User: A proline in a loop between a helix and a strand marks this site on a bacterial SinR family protein, and the binder is an antibody Fv.

Target: MRVYSVNYDLNRPGQNYAGLISELENSPNWWHFLKSSWLIATFETPEQLWDRISPHIDKSDTVLIIEVVNRSAGWMSQEAWDWINVNVRRAA

Starting Fv: VH: QVQLQQSGSELVRPGASVKLSCKASGYTSTHFILHWVKQRPGQGLEWIGTIYSHSGAGYYDEKFKNKATLTVDTSSSTAFMQLSSLTSEDSAVYFCTRLKYDREDKIRRLYWGQGTLVTVSA VL: QAVVTQESALTTSPGETVTLTCRSSTGAITKFNIVNWVQEKPDHFFTGLIGDASKRVPGVPARFSGSLIGHKAALTITGAQTEDESVYFCALEYNGAIVFGGGTKLTVL

Predicted structure:
């Protein structure tokens, strides 16, 4: 199982992106600690994940899916760090 | 409201194959993740594998890789499990179950089908 | 291979409080693990009791509660009733699979 950071910049203020949120929540495991960033744990490839979320966004939006490992730094709640330490594999 | 309706009981001979179904209702997206579980009499629950409905990809526990084949028909929202080369050890109740986030109650919980009894008898 | 361990059997009496536990071989169970408690009723009827280790499924009696105690998940029945005599399974999501405990047979005498 791999963990992806799914990051987006949605360019339609007031646009209802409920479908995007629903598809991300349909993942086996996830954490939404930032307004526009999710951690998604899944067996899917980045292409498969893209295929199920892309119908809910349009070409004015920017979205990045990138696989991550646990080599990290920042200012976040202890809750966010604990999720990462439990679910994201450490860097080799 | 998520509900899982499984196919009826099966009585089959050793060496045959059987295809079990699990119809899901109450979907709000094109993607669902469905698990299949085996329960033999007097024993616990064994995870068989998982099907991703959007991609059609299946992931299996090692002991079931050569026993079970998971498929899905997205147009009917129905998942299938085919069990091959049946023996008496395959006699069990088989469940489909779905781990789903319920946004209203904010709970990630399991939803269960009613189970399908498979009896392998000479 | 992940192993989830539960008590094989517990006995209680009507009105008593009983706690079932669930431990993982993969490490401590925290609030970030996806843990479900399910009840097996007669004729292989499974019903969910607790999701996310501590959240009661709507419609489940208030006497059922889930918690984290030390490094384990726990299911507590406060004021057990004779109809609570069942087998209870802990289910842990691990690496995309669901790992089930062996089940705890609760007897209410």
């Amino acid at each position: 199982m791999r963990v992806y950071s799914v990051n987006y910049d949605l360019n339609r203020p007031g646009q209802n992106y409920a479908g995007l949120i629903s598809e991300l929540e349909n993942s086996p495991n996830w954490w939404h600690f930032l307004k526009s960033s999710w951690l998604i744990a899944t067996f899917e490839t980045p292409e498969q994940l893209w295929d199920r979320i892309s119908p809910h966004i349009d070409k004015s939006d920017t979205v990045l899916i990138i696989e991550v490992v646990n080599r990290s730094a920042g200012w976040m709640s202890q809750e966010a760090w604990d999720w990462i330490n439990v679910n994201v594999r450490r860097a080799a | 409201q998520v509900q899982l309706q499984q196919s009826g009981s099966e009585l089959v001979r050793p060496g045959a194959s059987v295809k079990l179904s699990c119809k899901a209702s109450g979907y709000t997206s094109t993607h669902f993740i469905l698990h299949w579980v085996k329960q033999r009499p007097g024993q616990g629950l064994e995870w068989i594998g998982t099907i991703y409905s959007h991609s059609g990809a299946g992931y299996y526990d090692e002991k079931f890789k050569n026993k079970a084949t998971l498929t899905v028909d997205t147009s009917s929202s129905t998942a299938f499990m085919q069990l091959s080369s049946l023996t008496s050890e395959d006699s069990a109740v088989y469940f489909c179950t779905r781990l789903k986030y319920d946004r209203e109650d904010k709970i990630r919980r399991l939803y269960w089908g009613q189970g399908t009894l498979v009896t392998v008898s000479a | 291979q992940a192993v989830v361990t539960q008590e094989s059997a517990l006995t209680t009496s009507p009105g008593e409080t009983v706690t079932l536990t669930c431990r993982s071989s993969t490490g401590a169970i925290t609030k970030f693990n996806i843990v479900n408690w399910v009840q097996e009723k007669p004729d292989h009827f499974f019903t969910g009791l607790i999701g996310d280790a501590s959240k009661r499924v709507p419609g489940v009696p208030a006497r059922f509660s889930g918690s984290l105690i030390g490094h384990k998940a726990a299911l507590t029945i406060t004021g057990a009733q004779t109809e609570d005599e069942s087998v209870y399974f802990c289910a842990l999501e691990y690496n995309g699979a669901i790992v089930f405990g062996g089940g705890t047979k609760l007897t209410v005498l």

How should I read the comparisons?

Model: All structures and binding changes come from computational prediction, not experiment. Each variant is compared with the template, the best design so far. HC and LC mark the antibody's heavy and light chains, each numbered sequentially; residues without either label belong to the target.

User: What does LC E93P do in CDR-L3, where the glutamate only grazes M1 and N29?

Model: Predicted binding is unchanged, and the template stays. The proline makes no lasting contact, while HC R108 gains packing against W30. The glutamate seems to contribute little.

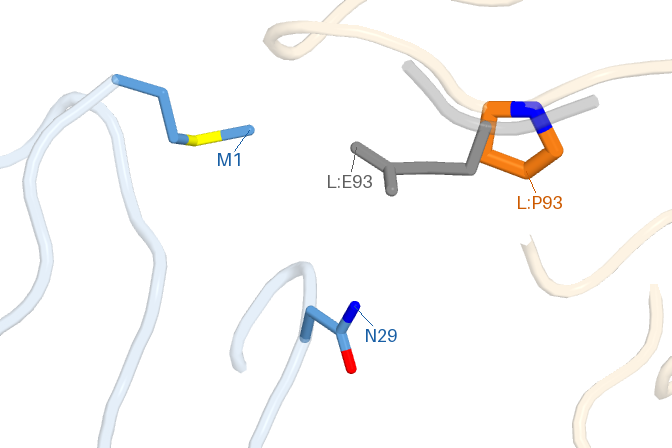
LC E93P near M1 and N29, with the old side chain gray, the new one orange and target residues blue. Here and below, any dashes link polar atoms that lie close in one sampled model; the text follows the consensus of the predictions, so the two can differ.

User: HC H31, in CDR-H1, rests against R52 and has a backbone hydrogen bond with N26. What about HC H31Y?

Model: The variant is predicted to bind worse. It cannot be placed reliably, so the cause is uncertain, but tyrosine may be too long for this spot.

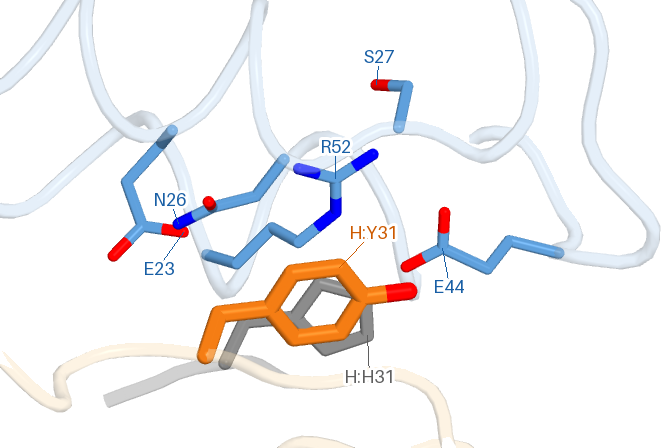
HC H31Y with N26, S27 and R52.

User: And LC G96D? That CDR-L3 glycine just brushes M1 and F43.

Model: Predicted affinity decreases sharply, and no dependable binding pose emerges. A carboxylate may be hard to accommodate beside these nonpolar side chains.

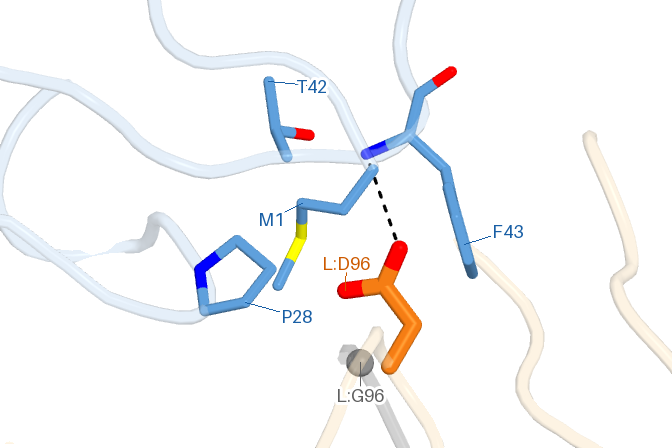
LC G96D with M1, P28 and F43.

User: HC T28, in CDR-H1, has no stable contact with the target. What happens with HC T28R?

Model: It scores level with the template. The arginine finds no partner either, and the neighboring HC S29 loses its hydrogen bond to N26 at no apparent cost.

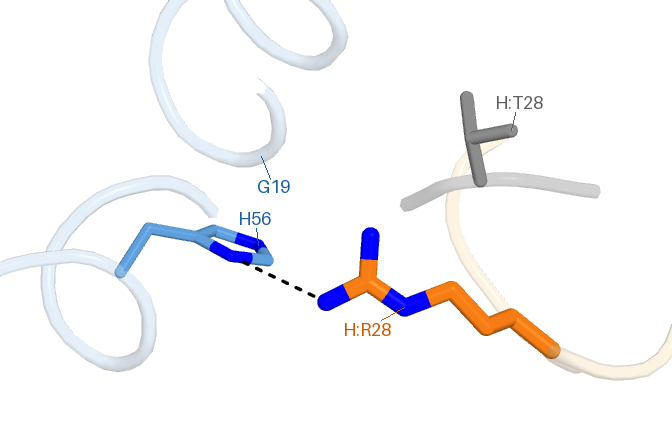
HC T28R with G19 and H56, the old binder superimposed on the new pose.

User: How does HC I33E fare, given that this CDR-H1 isoleucine lies against S27 and P28?

Model: The modelled interface deteriorates badly, leaving no trustworthy pose. The substitution probably trades a hydrophobic contact with the proline ring for a charge that is costly to bury.

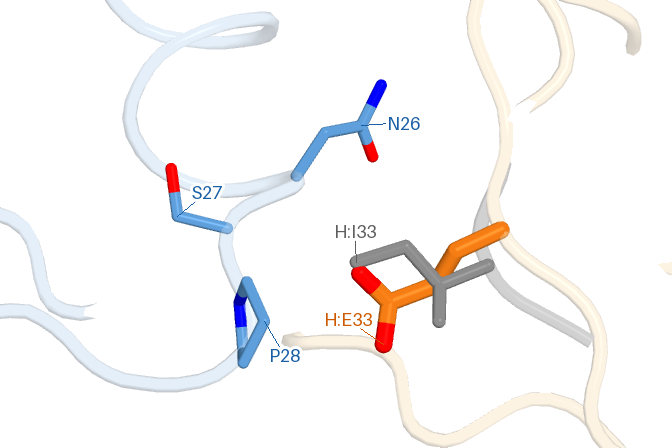
HC I33E with N26, S27 and P28.

User: In CDR-H2, HC Y52 contacts P28, F43 and E44 and hydrogen-bonds to the F43 backbone. What does HC Y52S do?

Model: It scores below the template, and its placement is uncertain. Serine keeps a hydroxyl but is presumably too short to cover the surface that the ring spans.

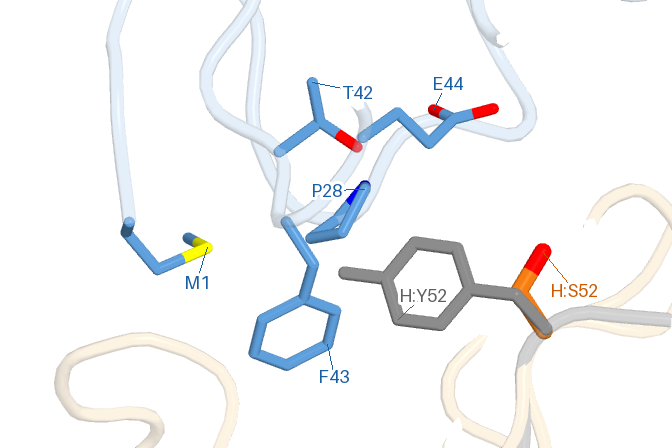
HC Y52S with P28, F43 and E44.

User: What about HC T28N, back at the threonine that has no target partner?

Model: Predicted affinity holds steady. Asparagine also stays clear of the target, and the bond from HC S29 to N26 again disappears. This position appears to lie outside the working interface.

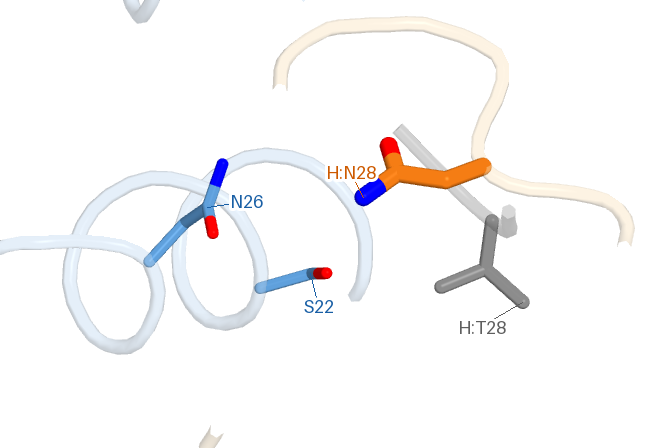
HC T28N with S22 and N26.

User: LC N95, in CDR-L3, hydrogen-bonds to the backbone of M1. What comes of LC N95H?

Model: The modelled interface is neither better nor worse. Histidine leans against M1 instead, so either the packing offsets the lost bond or neither matters much.

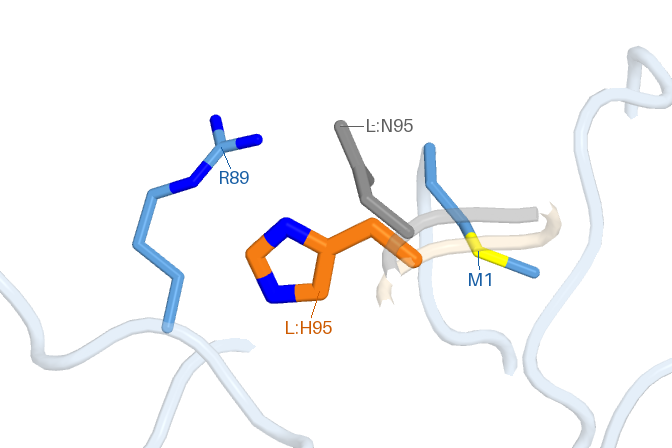
LC N95H with M1 and R89.

User: And LC I34L, where the CDR-L1 isoleucine sits against N29?

Model: The variant is predicted to bind about as well, so the template stays. Leucine only skims P28 and N29. HC R108 swaps its hydrogen bond with N29 for one to the P28 backbone and packs against W30, which may compensate.

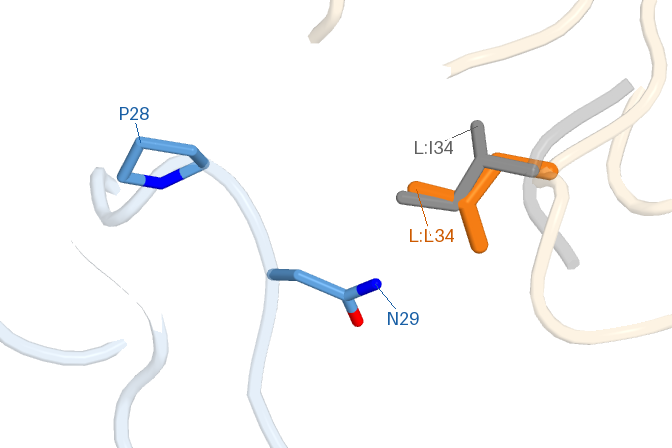
LC I34L with P28 and N29.

User: LC F32, also in CDR-L1, touches W31, E79, D82 and W83. What does LC F32I do?

Model: Predicted affinity increases greatly, and this variant becomes the template. Isoleucine keeps E79, D82 and W83, gives up W31 and reaches V86. A compact, branched side chain likely fits this helix face better than a flat ring.

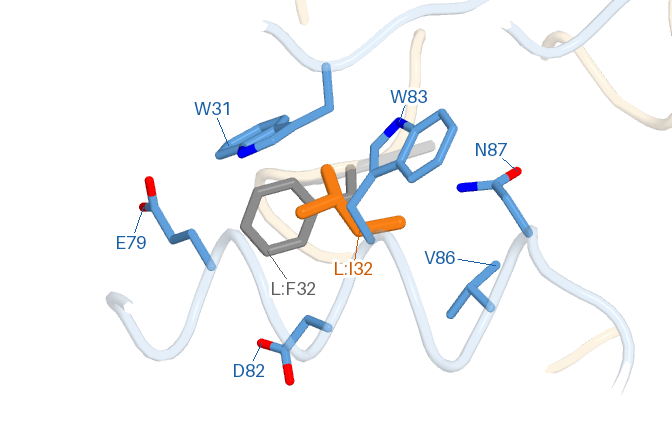
LC F32I with W31, E79, D82, W83 and V86.

User: What about HC Y52F? The tyrosine still lies on P28, F43 and E44 and bonds to the F43 backbone.

Model: It scores on a par with the template and is not carried forward. Phenylalanine keeps the packing without the hydrogen bond, and HC H54 gains a bond to the D51 backbone. Taken with the serine result, this suggests that the ring matters more than the hydroxyl.

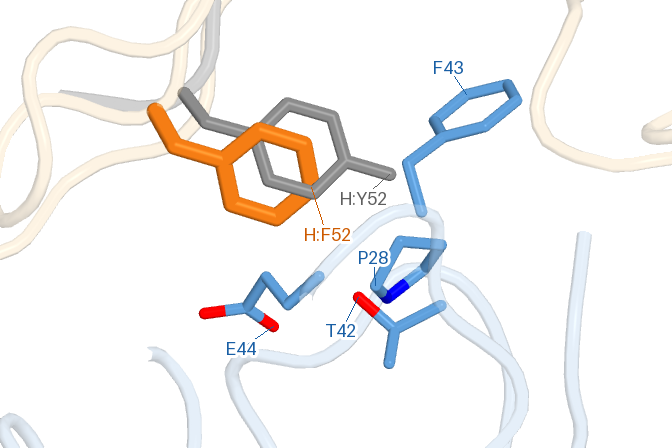
HC Y52F with P28, F43 and E44.

User: How does LC G96D behave on this template, where the glycine still grazes M1 and F43?

Model: It is predicted to bind worse. This time the aspartate can be placed, against P28 and F43, nonpolar neighbors that probably offer its charge little compensation.

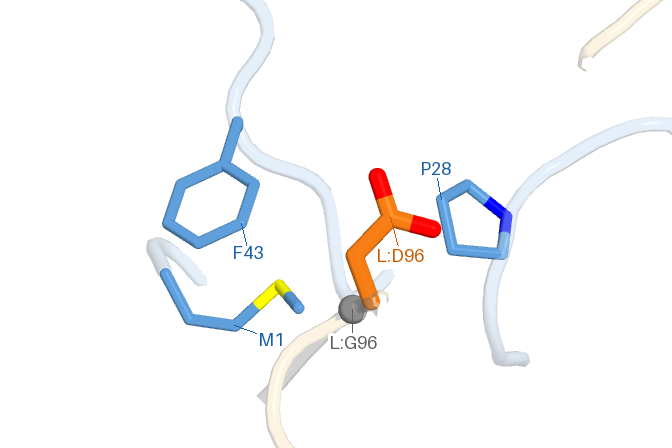
LC G96D with M1, P28 and F43.

User: And LC G96F, replacing that same lightly touching glycine with a ring?

Model: The modelled interface deteriorates. Phenylalanine meets M1, P28, A41, T42 and F43, but the heavy chain's contacts shift. HC I33 leaves S27, HC Y52 loses its bond to F43, and HC H54 takes over from HC S55 at Q48. Since both charged and hydrophobic replacements fall short, limited room is a plausible shared cause.

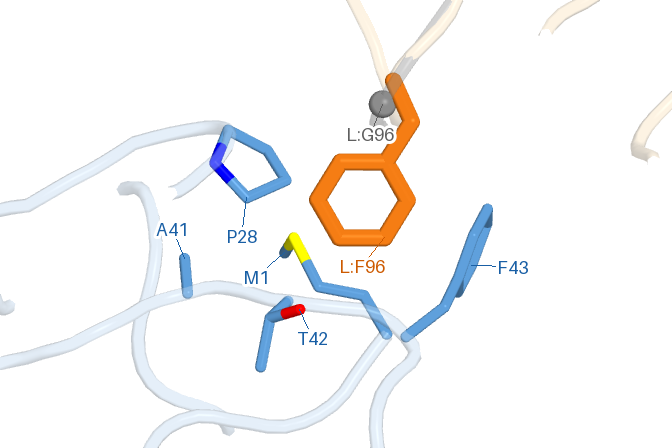
LC G96F with M1, P28, A41, T42 and F43.

User: HC R98, at the base of CDR-H3, makes only slight contact with N26. What does HC R98G do?

Model: The variant scores above the template and replaces it. Glycine has no lasting target contact, and HC I33 no longer touches S27, so the contacts do not explain the gain. Removing the arginine may let the loop settle differently.

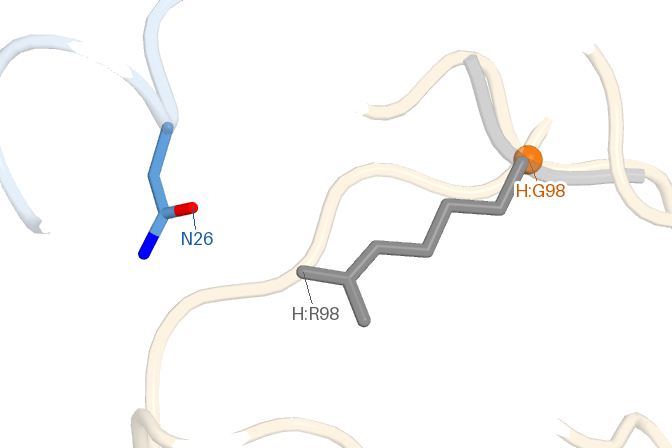
HC R98G with N26.

User: Further along CDR-H3, HC Y101 rests on E25 and W30. What happens with HC Y101H?

Model: Predicted affinity decreases. Histidine keeps both contacts and adds a hydrogen bond to E25, while HC R108 gains packing on W30 and HC R103 loses its packing on E25. The smaller, more polar ring may cover this patch less well, or disturb HC R103.

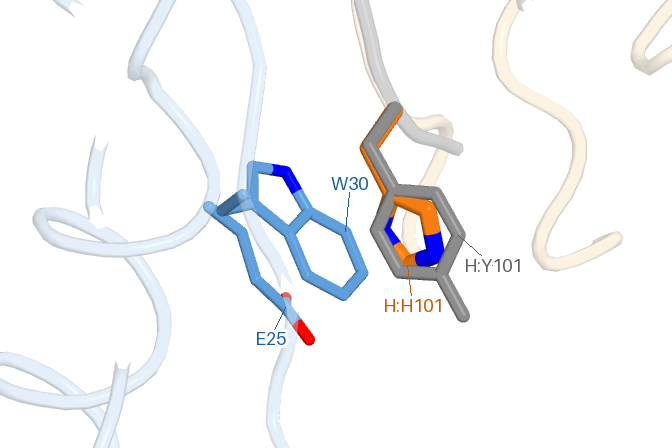
HC Y101H with E25 and W30.

User: What about the reversion LC I32F, with the isoleucine now against E79, D82, W83 and V86?

Model: It scores far below the template. The ring regains W31 and loses V86, and HC L99 picks up a contact with P28. The preference for isoleucine therefore holds with HC R98G present too, probably for the same reason of shape.

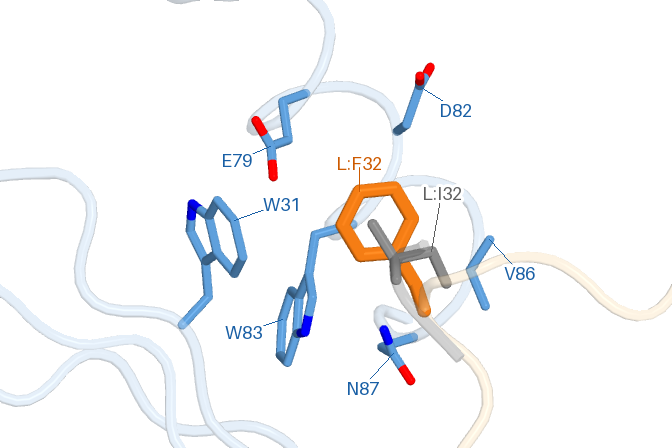
LC I32F with W31, E79, D82, W83 and V86.

User: And LC I34G, at the isoleucine that contacts N29?

Model: The variant is predicted to bind much worse. Glycine makes no stable contact, and although HC S29 and HC K100 gain hydrogen bonds to N26 and HC I33 regains S27, these do not make up for it. Because leucine is tolerated earlier with only light contact, hydrophobic bulk here may support the surrounding loops as well as meet the target.

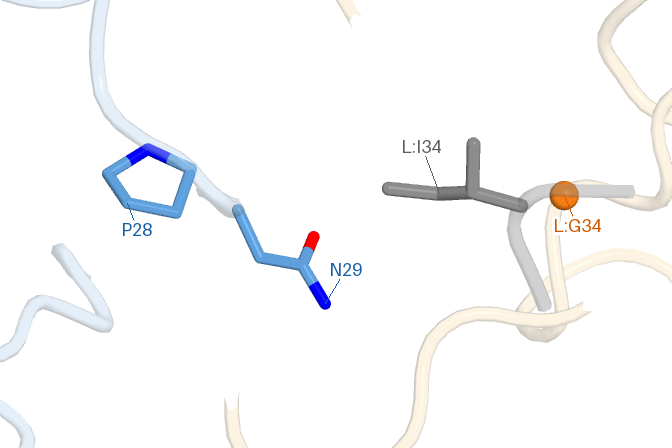
LC I34G with P28 and N29.

User: Which design comes out best overall?

Model: The one carrying LC F32I + HC R98G. It is predicted to bind far better than the starting Fv, though confidence in its modelled interface is moderate.

Its sequence: VH: QVQLQQSGSELVRPGASVKLSCKASGYTSTHFILHWVKQRPGQGLEWIGTIYSHSGAGYYDEKFKNKATLTVDTSSSTAFMQLSSLTSEDSAVYFCTGLKYDREDKIRRLYWGQGTLVTVSA VL: QAVVTQESALTTSPGETVTLTCRSSTGAITKINIVNWVQEKPDHFFTGLIGDASKRVPGVPARFSGSLIGHKAALTITGAQTEDESVYFCALEYNGAIVFGGGTKLTVL

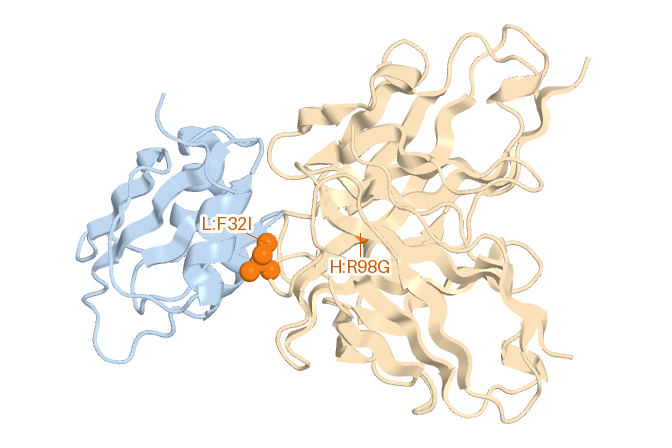
The final complex, with the target pale blue, the binder pale orange and the changed side chains as orange spheres.

User: So what does this target want from a binder?

Model: The predictions favor hydrophobic side chains of the right shape. At LC 32, that means isoleucine rather than phenylalanine against the helix bearing W83 and V86. Around P28 and F43, it means isoleucine at HC 33 and an aromatic ring at HC 52, with the hydroxyl optional. They also favor isoleucine or leucine at LC 34 near N29, tyrosine at HC 101 over E25 and W30, histidine at HC 31 beside N26 and R52, and glycine at LC 96 and HC 98.

Salt bridges from HC R103 to E25 and from LC K31 to E79 persist in the model, but no variant substitutes them. HC 28, LC 93 and LC 95 tolerate the changes tried.

The predictions argue against acidic side chains beside P28 and F43, larger residues at LC 96 or HC 31, and loss of bulk at HC 52 or LC 34. Extra contacts or hydrogen bonds alone are no sign of better predicted binding.